Designing a minibinder against bacterial thioredoxin

An exposed tryptophan sits just before the active-site cysteines of bacterial thioredoxin, the target of this 64-residue minibinder. Every structure and every effect on binding described here was predicted by computer, not measured.

Target sequence: MADNMITLTDADFETQVLKSEKLTLVDFWAAWCGPCRALGVVLEDVAKTHEKQVKVGKMNVDEQPNTPAKYGVTTIPTLLLVKNGAVVDQIIGLVPKARIEEAIAKHA

Starting binder: DNYIPFAFFVRREIDGRRYTYIYNYERRADSDDPDDYELFEVSYLDENGNRYRRRPKPGEKPPQ

The binder's first strand lay along the target's loops, with Pro5, Ala7 and Phe9 making backbone hydrogen bonds to target Leu94, Ile76 and Thr74, respectively. The target's tryptophan, Trp32, met residues from several binder strands. Each design changed the best binder so far, called the template.

The first design changed phenylalanine 6 to glutamine, replacing a ring that rested on target Thr75 and Ile92. It came out about level in the prediction and was not kept. Gln6 touched target Thr75 and Gly93, while neighbouring contacts shifted a little. An aromatic ring was apparently dispensable here.

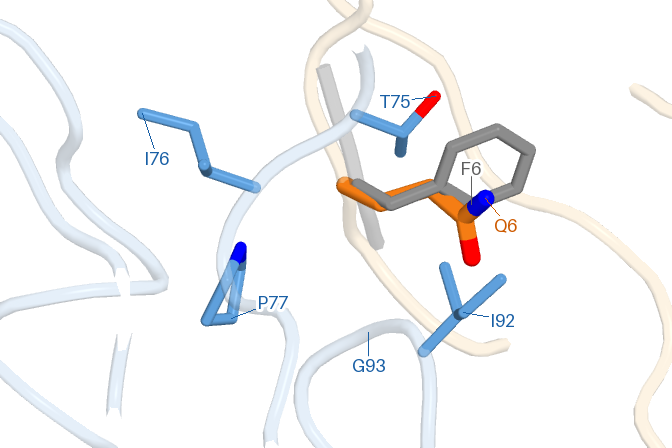
Phenylalanine 6 to glutamine, with the old side chain gray, the new one orange, and target residues including Thr75, Ile92 and Gly93 blue. Each close-up shows one of several predicted models, with close polar atoms joined by dashes; the discussion ignores those that don't recur across predictions.

Next came phenylalanine 6 to isoleucine, phenylalanine 9 to tryptophan and alanine 29 to glutamate. Phe6 had touched target Thr75 and Ile92, Phe9 had lain against target Trp32, Val61 and Thr74 through Ile76, and loop residue Ala29 had no steady partner. The design came out ahead and became the template. On the target, Ile6 added Gly93, Trp9 added Pro68 and Val73, and Glu29 reached Pro96. The larger indole may have filled its mostly nonpolar site better, though the three changes share the credit.

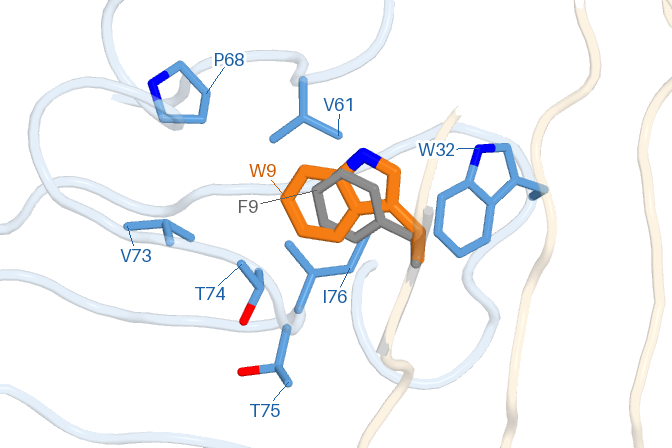
Phenylalanine 9 to tryptophan, among target Trp32, Val61, Pro68, Val73 and Ile76.

One design combined isoleucine 22 to valine, arginine 27 to threonine, glutamate 29 to glutamine and leucine 45 to lysine. Ile22 and Leu45 had rested on target Trp32, Arg27 had hydrogen-bonded to the backbone of target Ile92, and Glu29 had touched target Pro96. The prediction put it far behind. No reliable placement emerged, perhaps partly because the nonpolar cover over Trp32 had thinned.

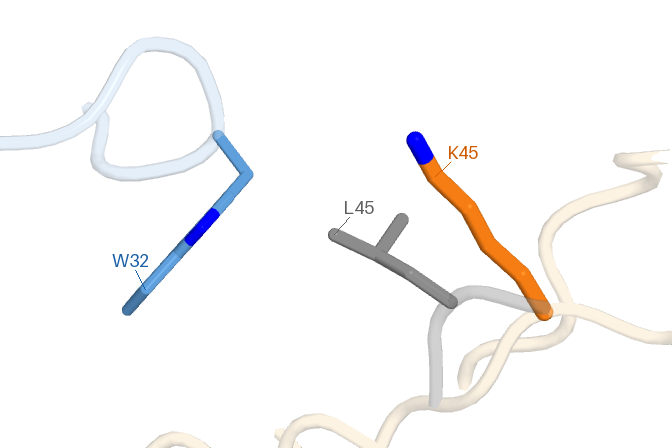
Leucine 45 to lysine beside target Trp32, overlaid on the earlier design's pose.

Changing asparagine 24 to aspartate altered a second-strand residue with no lasting target contact. This came out ahead and was carried forward. Asp24 had no steady partner either, so the contacts did not explain the gain.

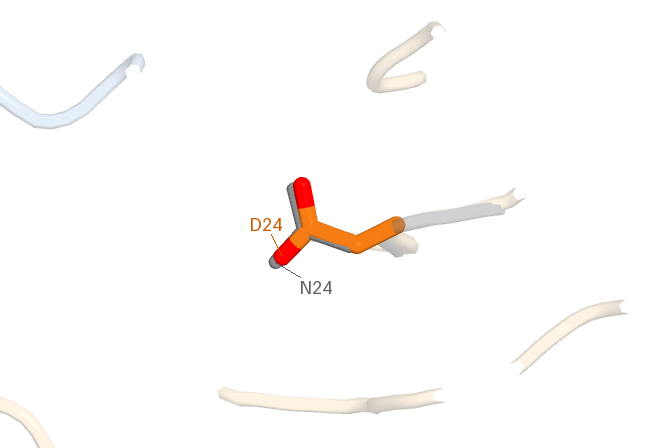
Asparagine 24 to aspartate, with no target residue close enough to draw.

Alanine 7 to valine was joined by arginine 11 to tyrosine and arginine 27 to valine. Ala7 had touched target Trp32, Arg11 had formed a salt bridge with target Asp62, and the two arginines had hydrogen-bonded to the backbones of target Val61 and Ile92, respectively. The result was roughly a tie, and the template stayed. Val7 met target Cys33 and Pro35 instead, Tyr11 hydrogen-bonded to both Val61 and Asp62, and Val27 lost contact. Gains and losses may have cancelled.

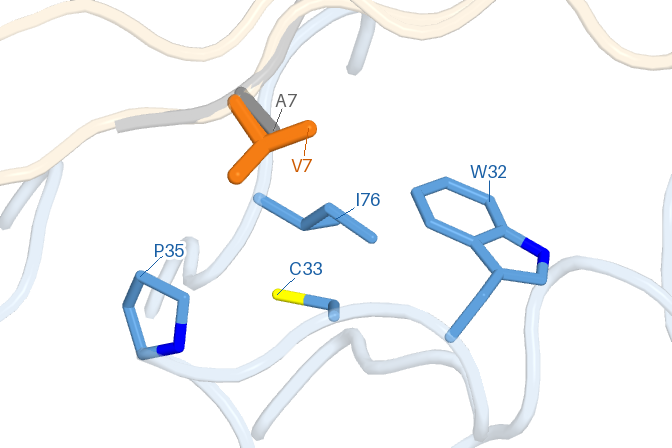
Alanine 7 to valine, near target Trp32, Cys33, Pro35 and Ile76.

The next changes were proline 5 to tyrosine, isoleucine 6 to phenylalanine, phenylalanine 8 to lysine and leucine 45 to isoleucine. On the target, Pro5 had touched Pro35 and Leu94; Ile6, Thr75, Ile92 and Gly93; Phe8, Thr74 and Thr75; and Leu45, Trp32. This design came out behind. Tyr5, Phe6 and Lys8 each lost some packing, and the hydrogen bonds from Trp9 to target Thr74 and Arg27 to target Ile92 disappeared, suggesting a less well seated strand.

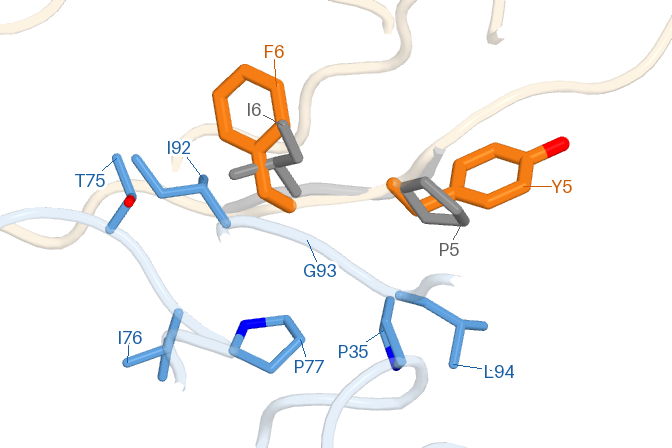
Isoleucine 6 to phenylalanine and proline 5 to tyrosine, near target Pro35, Thr75, Ile92 and Leu94.

Isoleucine 4 to arginine replaced a first-strand side chain lying on target Gly93, Leu94 and Val95. It came out far behind in the prediction. Arg4 still reached the latter two, but the hydrogen bonds from Pro5 to target Leu94 and Arg27 to target Ile92 were lost. A long, charged side chain probably suited this nonpolar patch poorly and loosened its neighbours.

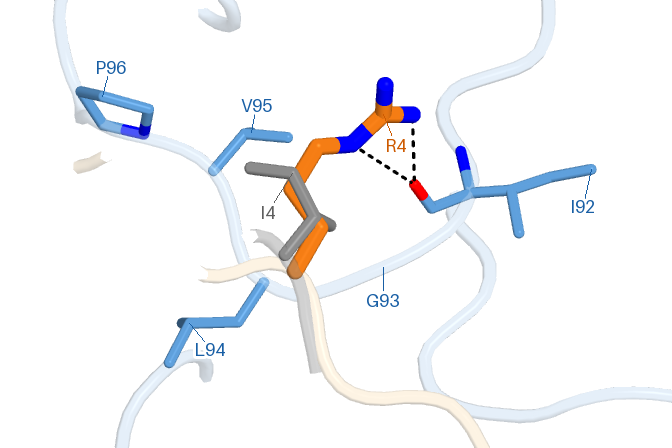
Isoleucine 4 to arginine, beside target Gly93, Leu94 and Val95.

Another design took isoleucine 6 to phenylalanine, tryptophan 9 to phenylalanine and leucine 45 to lysine. Their target contacts had included Gly93 for Ile6, Pro68 and Val73 for Trp9, and Trp32 for Leu45. It finished behind the template. The phenylalanines gave up those contacts, while Lys45 still lay against Trp32, presumably through its hydrocarbon stem. The lost packing was a plausible cause, although the lysine may have contributed.

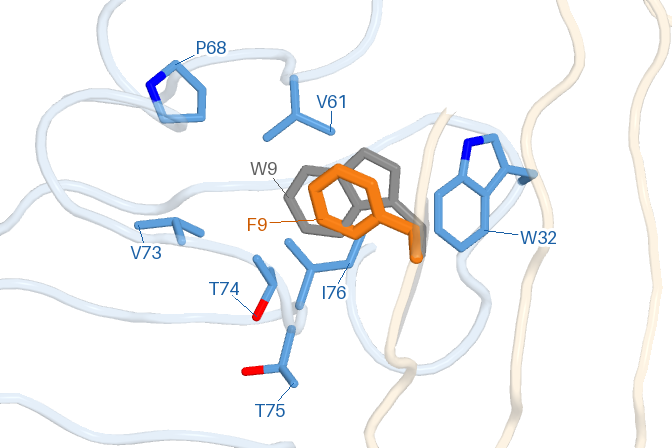
Tryptophan 9 to phenylalanine, among target Trp32, Val61, Pro68 and Val73.

Valine 10 to isoleucine and tyrosine 37 to isoleucine, in strands, came with proline 34 to aspartate and proline 62 to isoleucine, in loops. None of the old residues had consistently touched the target. The prediction placed this design ahead, and all four changes entered the template. The new residues made no steady contacts either, so any benefit may have come through the binder's own fold.

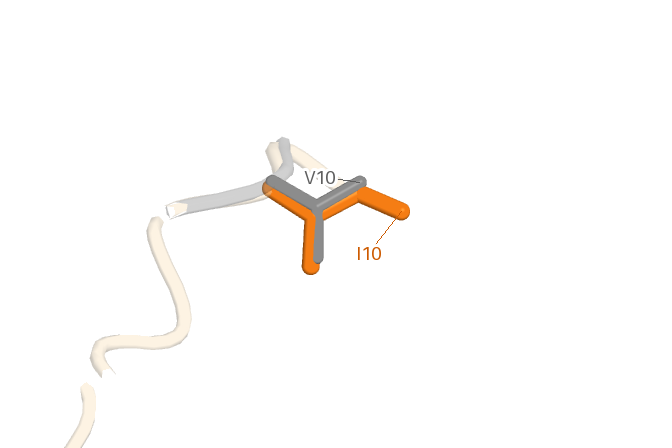
Valine 10 to isoleucine, with no target residue near enough to show.

Then came isoleucine 6 to tyrosine, phenylalanine 8 to tyrosine and isoleucine 22 to phenylalanine. Ile6 and Phe8 had both touched target Thr75, and Ile22 target Trp32. The design came out far behind. It could not be placed with confidence, possibly because three bulkier side chains crowded the interface.

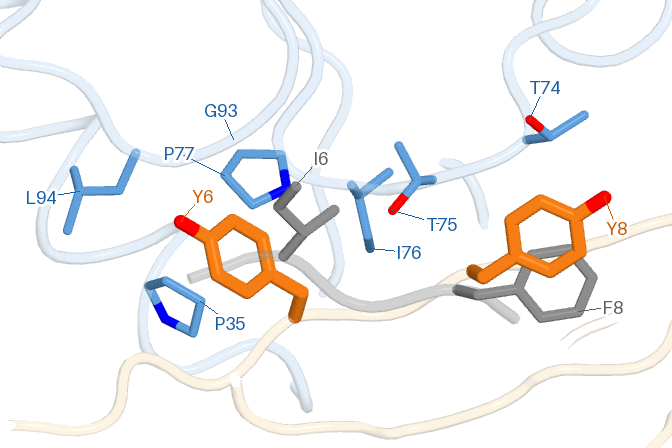
Isoleucine 6 to tyrosine and phenylalanine 8 to tyrosine, near target Thr74, Thr75 and Gly93.

Isoleucine 6 to leucine accompanied arginine 11 to glycine, glutamate 29 to aspartate and leucine 45 to glutamate. In this template Glu29 formed a salt bridge with target Arg99, as Arg11 did with target Asp62, while Ile6 lay by target Ile92 and Leu45 on target Trp32. The combination fell far behind, with no dependable complex. Glycine cannot form a salt bridge and aspartate has less reach than glutamate, but the charge beside Trp32 might have been enough.

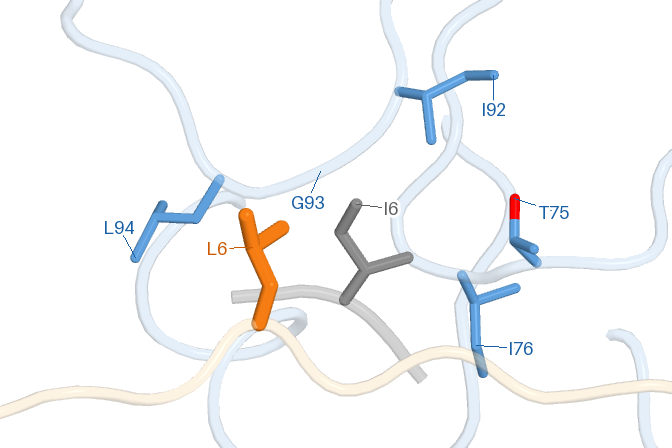
Isoleucine 6 to leucine, near target Thr75, Ile92 and Gly93.

A further design changed arginine 11 to serine, isoleucine 22 to glutamate, glutamate 29 to aspartate and leucine 45 to phenylalanine. The old residues had supplied both salt bridges and part of the packing around target Trp32. It came out far behind, and its position on the target was uncertain. Weaker charge pairing and a carboxylate beside the indole were both possible causes.

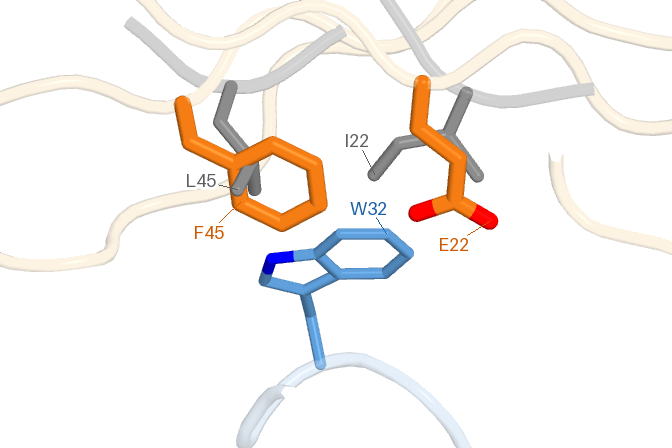
Isoleucine 22 to glutamate and leucine 45 to phenylalanine, around target Trp32.

The next set was isoleucine 6 to leucine, phenylalanine 8 to methionine, tyrosine 25 to phenylalanine and leucine 45 to alanine. Ile6 and Phe8 had rested on target Thr75, which Tyr25 only grazed, and Leu45 on target Trp32. In the prediction it landed far behind. Leu6 kept the same partners and Phe25 settled against Thr75, but Met8 lost target Thr74 and Ala45 no longer reached Trp32. Those losses suggested that nonpolar side chains also needed suitable size and shape.

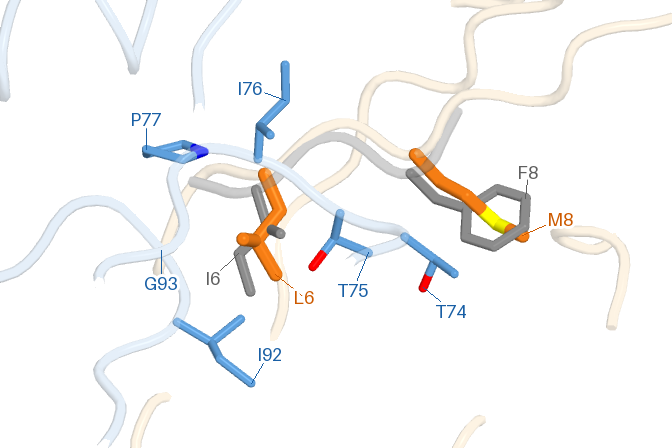
Isoleucine 6 to leucine and phenylalanine 8 to methionine, near target Thr74, Thr75 and Ile92.

Leucine 45 to glutamate was then tried alone, at the third-strand position touching target Trp32. The design came out far behind, without a trustworthy placement. Since isoleucine and lysine here had kept the contact in other designs, the likely problem was a negative charge on a short stem, facing an electron-rich ring and costly to strip of water.

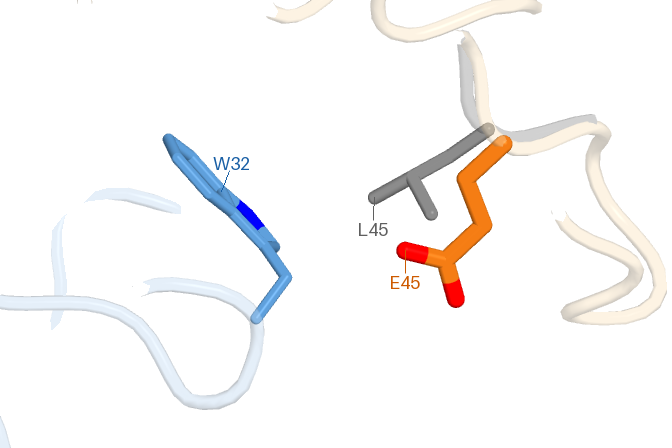
Leucine 45 to glutamate, beside target Trp32.

Alanine 7 to methionine came with arginine 11 to leucine and tyrosine 25 to alanine. Ala7 had touched target Trp32, Arg11 had held target Val61 and Asp62, and Tyr25 had brushed target Thr75. The prediction left this design far behind. Met7 added target Cys33 and Pro35, but Leu11 and Ala25 made no steady contact, and Ile6 lost Thr75. Extra packing apparently could not offset the losses, which included polar bonds that tyrosine at position 11 had largely preserved.

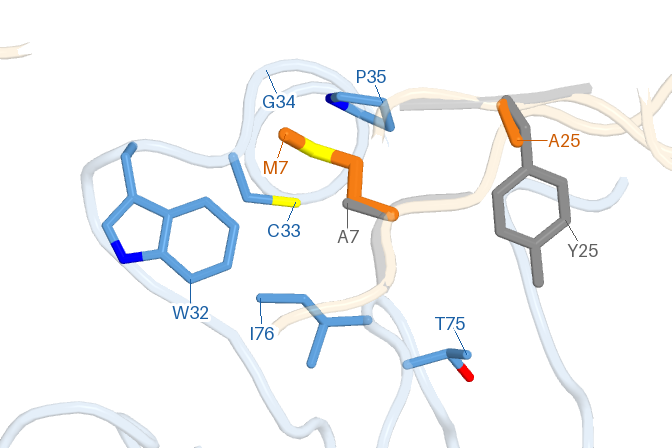
Alanine 7 to methionine and tyrosine 25 to alanine, near target Trp32, Cys33, Pro35 and Thr75.

Isoleucine 4 to arginine, isoleucine 6 to asparagine and alanine 7 to lysine replaced residues that together had covered target Ile92 through Val95, Thr75 and Trp32. This came out far behind. Lys7 touched target Trp32 and Cys33, but Arg4 lost contact, Asn6 only skimmed the surface, and Pro5 and Arg27 lost their hydrogen bonds to the target. The same bonds had broken with Arg4 alone, so that change may explain much of the result.

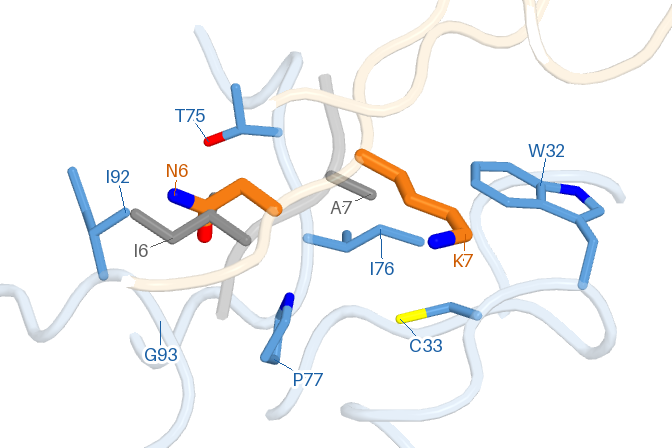
Alanine 7 to lysine and isoleucine 6 to asparagine, near target Trp32, Cys33, Ile76 and Ile92.

Proline 5 to leucine was combined with alanine 7 to proline, tyrosine 25 to phenylalanine and glutamate 29 to phenylalanine. Pro5 and Ala7 had bonded to the backbones of target Leu94 and Ile76, Tyr25 had grazed target Thr75, and Glu29 had paired with target Arg99. The design finished far behind, with no convincing complex. Proline lacks an amide hydrogen, so at position 7 it may have broken the backbone pairing, while Phe29 could offer no salt bridge.

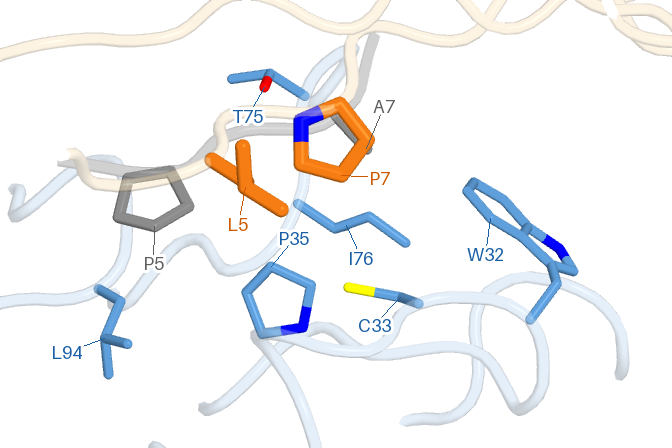
Alanine 7 to proline and proline 5 to leucine, near target Trp32, Pro35, Ile76 and Leu94.

The best design overall carried Ile6, Trp9, Ile10, Asp24, Glu29, Asp34, Ile37 and Ile62. It came out far ahead of the start in the prediction, with a confidently modelled interface.

Final binder: DNYIPIAFWIRREIDGRRYTYIYDYERREDSDDDDDIELFEVSYLDENGNRYRRRPKPGEKIPQ

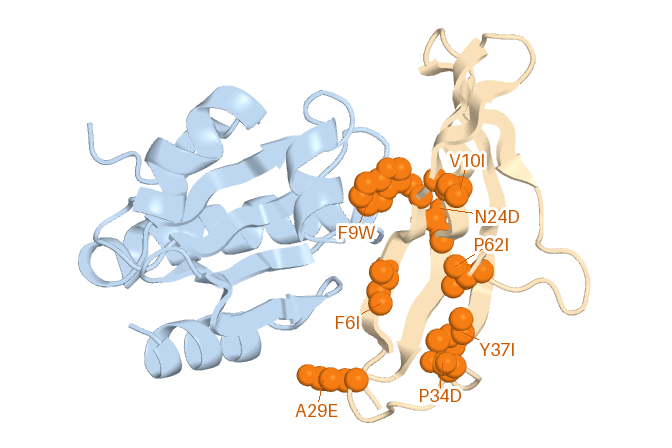
The final complex, with the target pale blue, the binder pale orange and side chains that differ from the start as orange spheres.

The predictions favored a binder strand whose positions 5, 7 and 9 hydrogen-bonded to the backbones of target Leu94, Ile76 and Thr74. Its side chains were largely nonpolar: Ile4 on target Gly93 through Val95, Pro5 on target Pro35, Ile6 and Phe8 around target Thr75, a small residue at 7, and Trp9 reaching target Val61 and Val73. Ile22 and Leu45 gave target Trp32 an aliphatic cover. Around this core, Arg11 and Glu29 paired with target Asp62 and Arg99, while Arg27 and Arg51 bonded to the target's backbone.

The clearest things to avoid, each tested alone, were arginine at binder position 4 and glutamate at 45. With less certainty, because the changes came in groups, the predictions also favored keeping proline out of position 7, charge and extra bulk out of 22, and a hydrogen-bonding side chain with enough reach at 11.